The target was a DUF309 domain-containing protein from Planctomycetaceae.

Target sequence: MDDIEKEQAERFDEAIRLFDAEEFFACHDVLEELWSETYSESRDFLQGLIHAAVALFHFGEGNLSGARKMYESHVRYLKPYLPSYAGLDLTGFERAMEDCFAELIHAGREYPHGARLPADRIPRLSGFRQPPLPDSSGPPLL

Starting binder sequence: SELERKIEEKIDEYLALTEEDHVILNKIYKLYQKIKRQGGNPDPKDVKELKKLLKQDRKVYKKVQKVFMQQVELDKQQ

Predicted complex (target, then binder):
């Protein structure tokens, strides 16, 4: 039990480091591995983070419609875990994601020509880590 | 463009598969909690159904991985 929980926490920390290094493909891999081993209510939280990383990956590759679709999906998956979960300020993270994707979602269903992933607005997950709160929502990760 | 259309189709396929897995996992979670409440005498029908759902989940997970790698491969062609 404790060794399994420690390994999962270390893998989650690795995913955060990869996200912050903008290695979104690798981040997605680590999160998908955790997701595949998770049979708790945390699984949809992991799905939301996976879709956030995939959205940023596609945005960086220039696939704007794919990026927007994945962004919309990640919002839906994370919504039940607001305002915070697993030591992350998700309301803050979601605002940063919205700011990063603003150009893609600004005109509704139209694709903005020339939109590029704004390097200065890419969120860093580590910036939303919080000390434990007395009434933290949700159980610990796995 | 045609390449962008193909990528969008693979993203739609990926999203549909993650929704399918979401449904299966919710069933697994609820059934697992039900079995836990049964203590040392789990209902054999519930255990059998849980094994079936776990097998379905593994199949869906393999498809999710395959479809994501297809997206990555198509992105390389841009």
């Amino acid at each position: 039990m404790d060794d399994i929980e420690k390994e999962q926490a270390e893998r989650f920390d690795e995913a955060i480091r990869l996200f912050d290094a903008e290695e979104f493909f690798a981040c997605h891999d680590v999160l998908e591995e955790l997701w595949s081993e998770t049979y708790s209510e945390s699984r949809d939280f992991l799905q939301g983070l996976i879709h956030a990383a995939v959205a940023l990956f596609h945005f960086g590759e220039g696939n704007l419609s794919g990026a927007r679709k994945m962004y919309e999906s990640h919002v839906r998956y994370l919504k039940p875990y607001l305002p915070s979960y697993a030591g992350l300020d998700l309301t803050g993270f979601e605002r940063a994601m919205e700011d990063c994707f603003a150009e893609l979602i600004h005109a509704g269903r139209e694709y903005p020509h020339g939109a590029r992933l704004p390097a200065d607005r890419i969120p860093r997950l580590s910036g939303f880590r919080q000390p434990p709160l007395p009434d933290s929502s949700g159980p610990p990760l796995l | 463009s045609e390449l962008e259309r193909k990528i969008e189709e693979k993203i739609d396929e990926y999203l549909a598969l993650t929704e399918e897995d979401h449904v299966i996992l919710n069933k697994i979670y609820k059934l697992y909690q039900k079995i836990k409440r049964q203590g040392g005498n789990p209902d054999p029908k519930d255990v059998k159904e849980l094994k079936k759902l776990l097998k379905q989940d593994r199949k869906v997970y393999k498809k999710v991985q395959k479809v994501f790698m297809q997206q990555v491969e198509l992105d390389k062609q841009q």

All structures and binding effects described here are computed predictions, not measurements.

## Step 1: Asp12 to Trp

Asp12, on the binder's first helix, formed a salt bridge with the target's Lys69. With the starting design as the baseline, Asp12 to Trp sharply lowered predicted affinity. The variant could not be placed reliably on the target, so its contacts were unknown. Losing the charge pair, adding a bulky ring, or both may have been responsible. The starting design remained the incumbent, the best design so far.

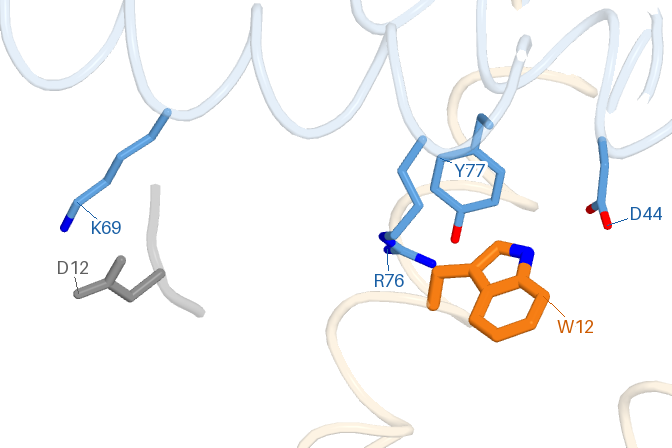
Asp12 to Trp overlaid on the earlier pose, with the old side chain gray, the new one orange, and target residues Asp44, Lys69, Arg76 and Tyr77 blue. Here and below, any dashes link polar atoms that lie close in one sampled model; only those that persist from model to model count as bonds in the text.

## Step 2: Gln71 to Ala

On the binder's second helix, Gln71 lay against the target's His58 and hydrogen-bonded to it. Compared with the incumbent, the binder carrying Gln71 to Ala showed essentially no change in predicted affinity and was not kept. Alanine only grazed His58, which suggested that the glutamine's hydrogen bond contributed little.

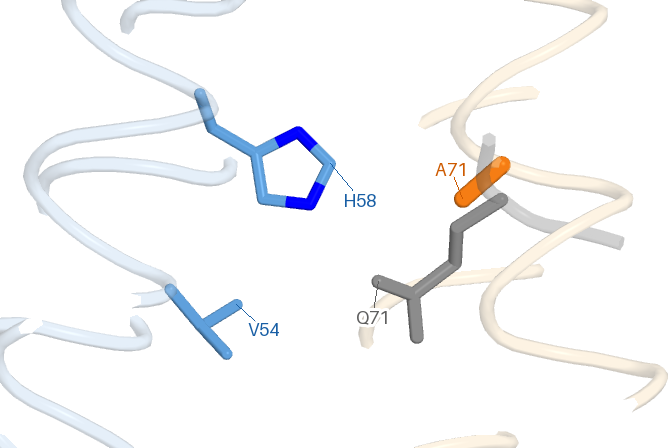
Gln71 to Ala, with target residues Val54 and His58.

## Step 3: Thr18 to Val

Thr18, in the binder's first helix, rested against the target's Gln47 and His51. Given Thr18 to Val, the binder was expected to bind no differently, and the incumbent stood. Valine kept those contacts and reached the target's Tyr77, while the binder's Tyr14 switched its hydrogen bond from target Glu32 to His51. Valine resembles threonine in shape, so the hydroxyl was probably dispensable.

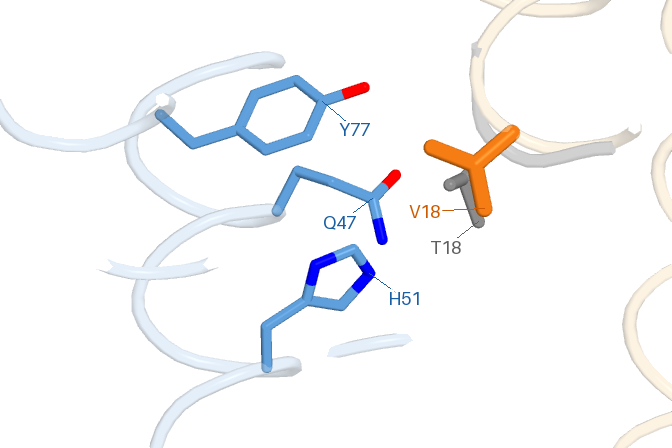
Thr18 to Val, with target residues Gln47, His51 and Tyr77.

## Step 4: Tyr14 to Lys

The binder's Tyr14, on the first helix, hydrogen-bonded to the target's Glu32 and leaned on its Met70. After Tyr14 to Lys, the binder was predicted to bind far less strongly, and the substitution was dropped. No dependable binding arrangement emerged. Although lysine might in principle pair with Glu32, a flexible, charged chain was probably a poor replacement for an aromatic ring beside methionine.

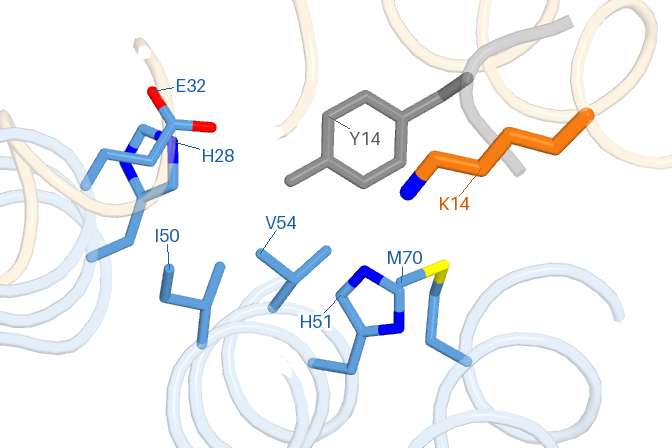
Tyr14 to Lys overlaid on the earlier pose, with target residues including Glu32, His51 and Met70.

## Step 5: Thr18 to Lys

The incumbent still had Thr18 against the target's Gln47 and His51. Thr18 to Lys likely left complex formation unaffected and was not carried forward. Lysine made a salt bridge with target Glu32 and lay along Trp35 and Gln47. The new charge pair may only have repaid the cost of ordering a long side chain and removing water from it.

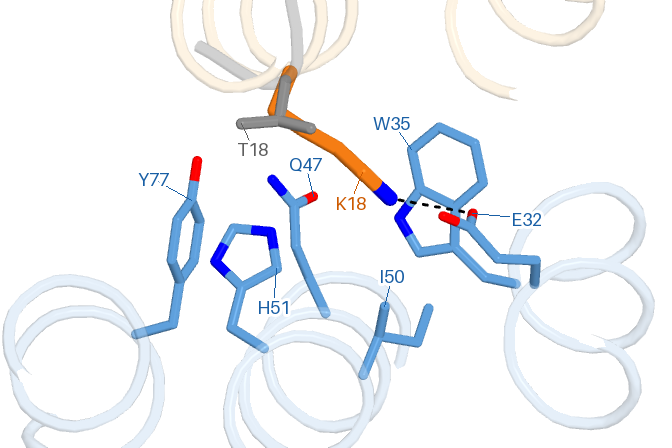
Thr18 to Lys, with target residues including Glu32, Trp35, Gln47 and His51.

## Step 6: Leu54 to Lys

Leu54, on the binder's second helix, touched the target's Tyr39. Leu54 to Lys was a probable wash, so leucine stayed. Lysine also rested on Tyr39, and the binder's Leu25 picked up a contact with target Trp35. The hydrocarbon stem of lysine could apparently stand in for leucine against the ring.

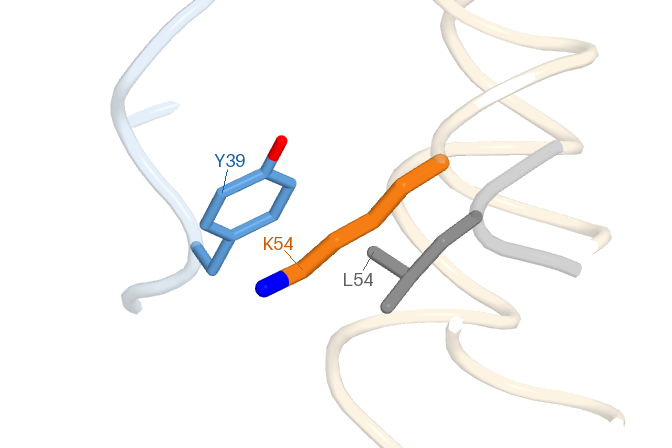
Leu54 to Lys, with target residue Tyr39.

## Step 7: Asp57 to Asn

Asp57, a turn further along the binder's second helix, formed a salt bridge with the target's Arg43. Asp57 to Asn kept predicted affinity near the incumbent's baseline and was not adopted. The neutral amide lost the bridge and only brushed target Ser36 and Tyr39. This charge seemed expendable, perhaps because the binder's Asp21 also paired with Arg43.

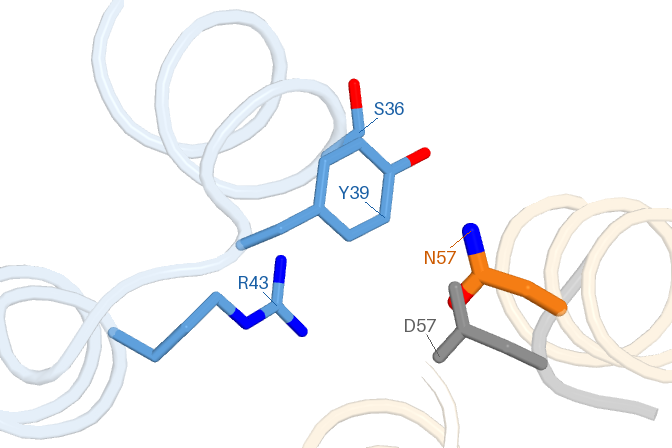
Asp57 to Asn, with target residues Ser36, Tyr39 and Arg43.

## Step 8: Ala16 to Ser

Ala16, on the binder's first helix, had no consistent contact with the target. Relative to the incumbent, the binder carrying Ala16 to Ser showed no appreciable change in computed affinity, and alanine was retained. Serine found no lasting partner either, as might be expected of a small change outside the binding face.

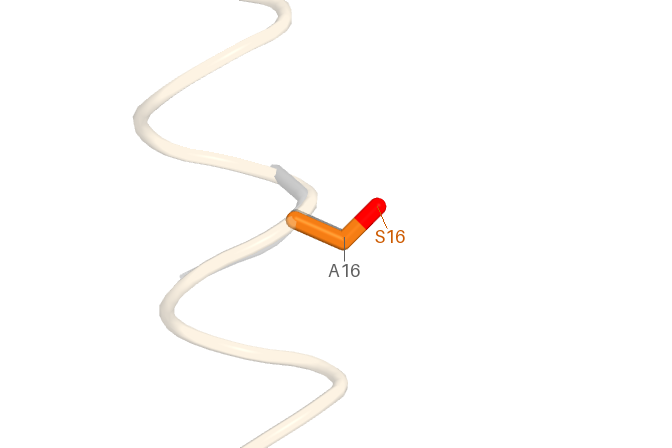
Ala16 to Ser, with no target residue near enough to be drawn.

## Step 9: Asp57 to Tyr

The incumbent's Asp57 was still paired with the target's Arg43. Given Asp57 to Tyr, the binder was expected to bind worse, and the variant was set aside. Tyrosine pressed against target Ser36 and hydrogen-bonded to Arg43. Since asparagine had removed the charge without evident cost, the ring's bulk was the likelier problem.

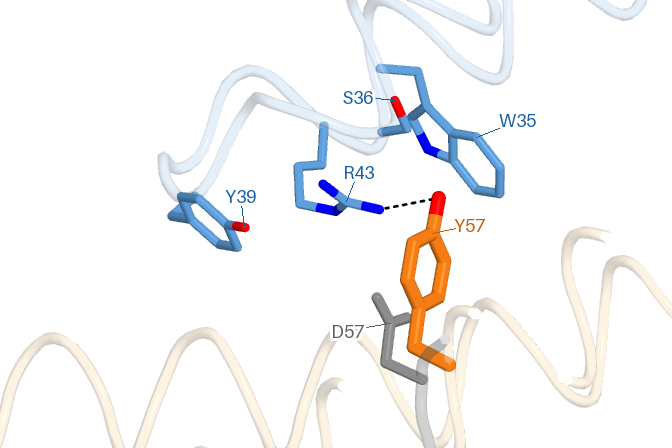
Asp57 to Tyr, with target residues Trp35, Ser36, Tyr39 and Arg43.

## Step 10: Leu25 to Ala

Leu25, on the binder's first helix, sat against the target's Tyr39 and Arg43. After Leu25 to Ala, the binder was predicted to bind much more strongly, and it became the incumbent.

Alanine still touched both residues. Elsewhere, binder Asp57 settled against target Tyr39 and binder Asp75 gained a hydrogen bond to target Asn63, while binder Tyr14 lost its bond to target Glu32. Because a methyl group reached the same partners, leucine had probably been too large for the space and hindered the seating of the helices.

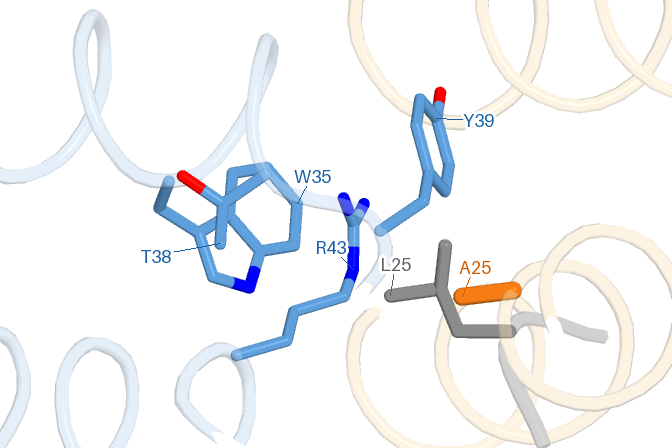
Leu25 to Ala, with target residues Trp35, Thr38, Tyr39 and Arg43.

## Step 11: Tyr29 to Phe

Tyr29, a turn beyond the binder's new Ala25, lay on the target's loop residue Ser40. Tyr29 to Phe likely made no difference to complex formation and was not kept. Phenylalanine touched both Tyr39 and Ser40 of the target, while the distant binder Asp75 came near the like-charged target Glu61. The hydroxyl at position 29 appeared to add little.

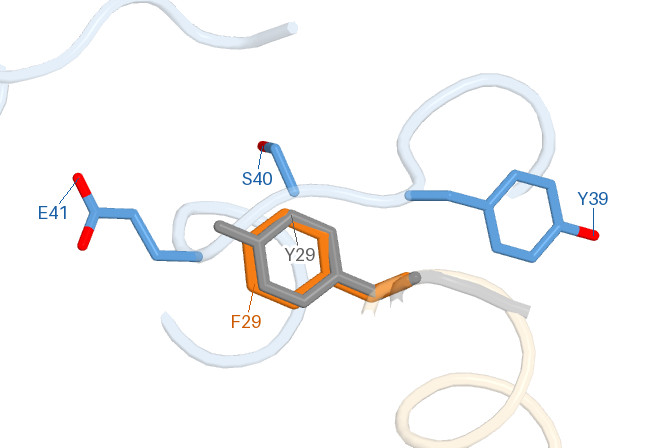
Tyr29 to Phe, with target residues Tyr39, Ser40 and Glu41.

## Step 12: Asp21 to Trp

Asp21, on the binder's first helix, touched the target's Trp35 and formed a salt bridge with its Arg43. Asp21 to Trp was a probable impairment, and a large one, so the incumbent stood.

Tryptophan contacted target Glu32, Trp35 and Gln47 but gave up the bridge. The binder's Ala25 and Asp57 lost target Tyr39, its Ile11 lost target Met70, and its Asp75 approached target Glu61. A salt bridge from binder Glu19 to target Arg76 and a contact from binder His22 to target Tyr77 did not compensate. The large ring probably shifted the binder out of its close fit.

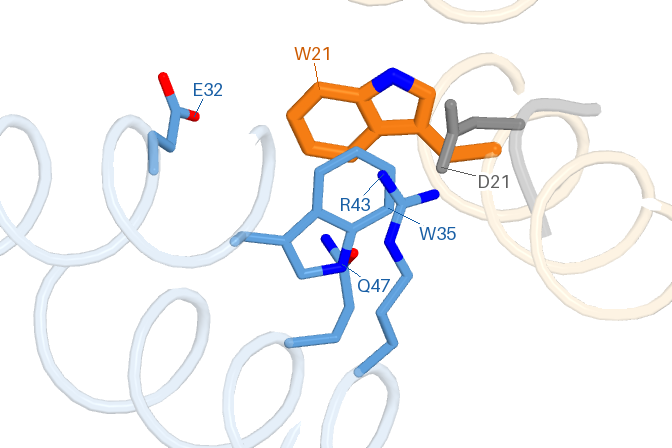
Asp21 to Trp, with target residues Glu32, Trp35, Arg43 and Gln47.

## Step 13: Gln71 to His

The incumbent's Gln71 still touched and hydrogen-bonded to the target's His58. Against that baseline, Gln71 to His greatly lowered predicted affinity and was discarded. Histidine kept both interactions, although binder Ile11 parted from target Met70 and binder Asp75 from target Glu61. These contacts did not readily explain so large a loss. As alanine had been tolerated earlier, a rigid ring may have fitted poorly here.

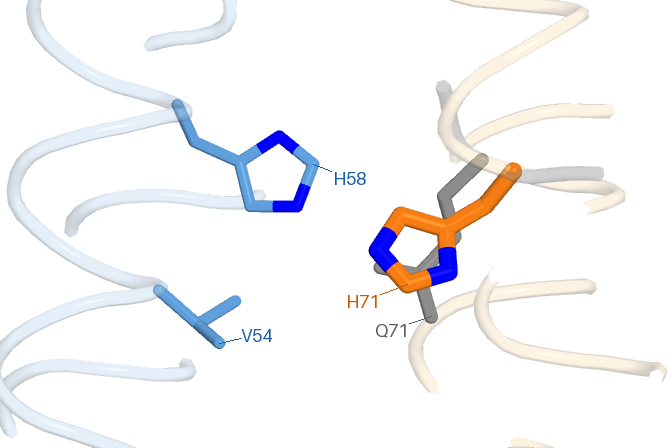
Gln71 to His, with target residues Val54 and His58.

## Step 14: Asp21 to Glu

Asp21 to Glu lengthened the binder side chain that touched target Trp35 and paired with target Arg43. Compared with the incumbent, this variant showed a large loss of predicted affinity and was not retained. Glutamate had the same partners, so the contacts alone offered no explanation. Together with the tryptophan result, this suggested a tight limit on size, where even an extra methylene could strain the fit.

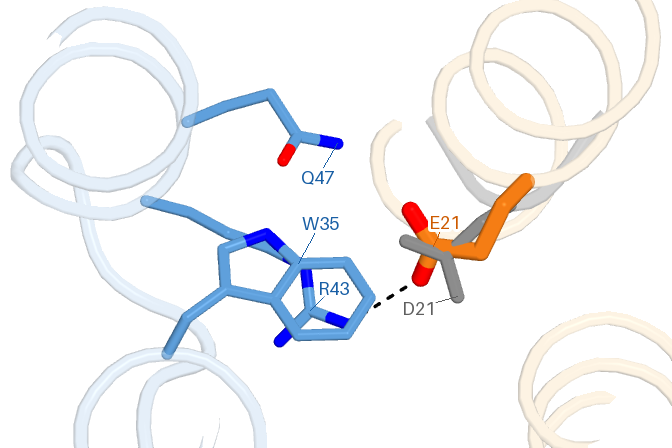
Asp21 to Glu, with target residues Trp35, Arg43 and Gln47.

## Step 15: Tyr61 to Trp

Tyr61, on the binder's second helix, lay across the target's Glu32, Trp35 and Ser36. Given Tyr61 to Trp, the binder was expected to bind worse, leaving the incumbent in place. Tryptophan covered the same residues, while binder Asp75 lost its hydrogen bond to target Asn63 and neared the target's acidic Glu61. The larger ring reached no new partner and may have crowded the target helix.

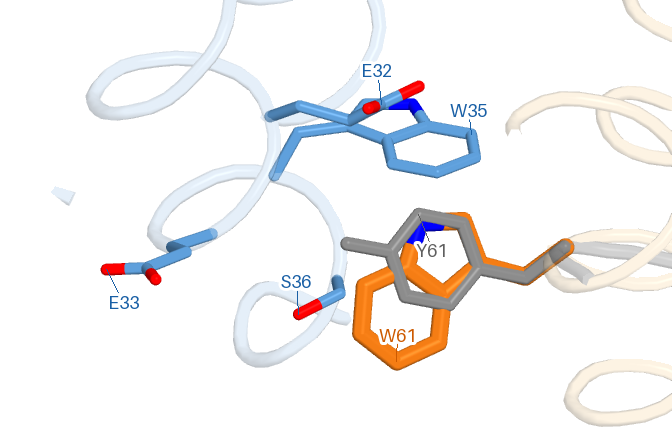
Tyr61 to Trp, with target residues Glu32, Glu33, Trp35 and Ser36.

## Step 16: Tyr61 to Ile

The incumbent's Tyr61 still covered target Glu32, Trp35 and Ser36. Tyr61 to Ile likely favored complex formation, and it joined Ala25 in the new incumbent.

Isoleucine kept Trp35 and Ser36 but released Glu32, which the binder's Gln65 now touched and hydrogen-bonded to. Binder Ile11 lost target Met70, and binder Asp75 lost its bond to target Asn63. The ranking of isoleucine above tyrosine above tryptophan suggested that a compact side chain fitted best, perhaps by leaving Glu32 accessible to a polar partner.

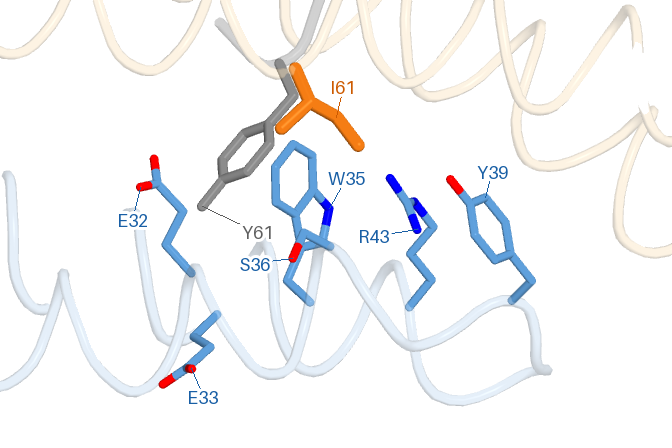
Tyr61 to Ile, with target residues including Glu32, Trp35 and Ser36.

## Step 17: Ile11 to Thr

Ile11, on the binder's first helix, by now touched only Gly66 and Lys69 of the target. Ile11 to Thr was a probable improvement and was carried forward.

Threonine held the same contacts. Binder Phe68 reached target Phe57, and binder Asp75 touched and hydrogen-bonded to target Asn63. Hydrogen bonds from binder Glu8 to target Ser65 and from binder Gln71 to target His58 disappeared. A smaller, more polar side chain may have sat more comfortably between the glycine and lysine, letting the neighboring binder helix settle.

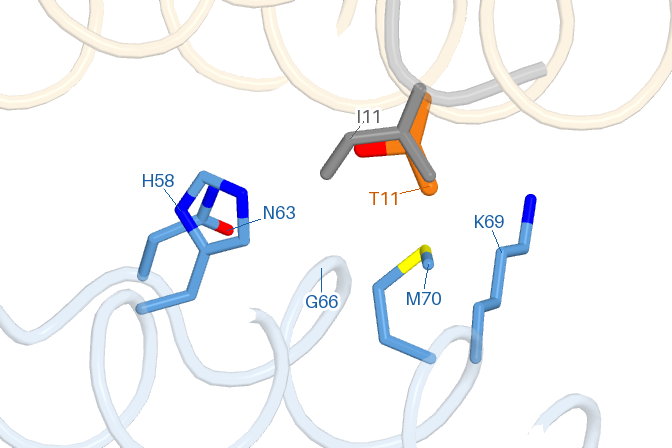
Ile11 to Thr, with target residues His58, Asn63, Gly66, Lys69 and Met70.

## Step 18: Tyr29 to Ser

The binder's Tyr29 still rested on the target's Ser40. With the incumbent as the baseline, Tyr29 to Ser left predicted affinity about level and was not adopted. Serine exchanged that contact for a hydrogen bond to the backbone of target Tyr39. With phenylalanine also tolerated, this position seemed to demand no particular side chain.

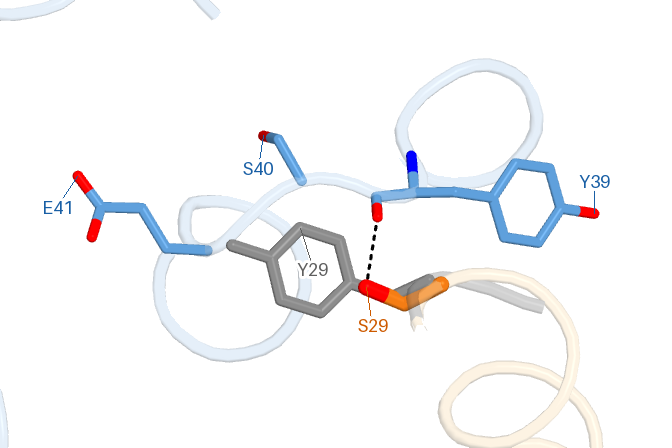
Tyr29 to Ser, with target residues Tyr39, Ser40 and Glu41.

## The resulting design

The best design overall came from step 17 and combined Leu25 to Ala, Tyr61 to Ile and Ile11 to Thr. It was predicted to bind far better than the start, with a confidently modelled interface.

Final binder sequence: SELERKIEEKTDEYLALTEEDHVIANKIYKLYQKIKRQGGNPDPKDVKELKKLLKQDRKVIKKVQKVFMQQVELDKQQ

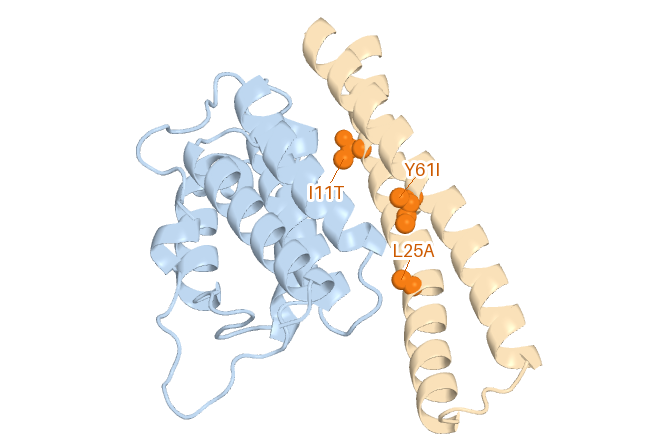
The whole final complex, with the target pale blue, the binder pale orange, and side chains that differ from the start as orange spheres.

## What the target wanted from a binder

The predictions favored modest side chains where the helices met the target: alanine at binder position 25 against target Tyr39 and Arg43, isoleucine at 61 against target Trp35 and Ser36, and threonine at 11 against target Gly66 and Lys69.

They also favored keeping the binder's short, acidic Asp21 paired with target Arg43, its aromatic Tyr14 against target His51 and Met70, and its Asp12 paired with target Lys69, although the last two were each tested against only one alternative. The binder's Phe68, Met69 and Val72 covered a hydrophobic patch around target Phe25 and Phe57, while its Gln65 and Asp75 supplied hydrogen bonds. These were never varied, so their importance was inferred from structure alone.

Binder positions 16, 18, 29 and 54 tolerated what was tried without benefiting. The predictions disfavored tryptophan at 12, 21 and 61, tyrosine at 57, histidine at 71, lysine at 14 and even glutamate at 21. Overall, they rewarded trimming side chains that appeared crowded more than adding bulk or new charge pairs.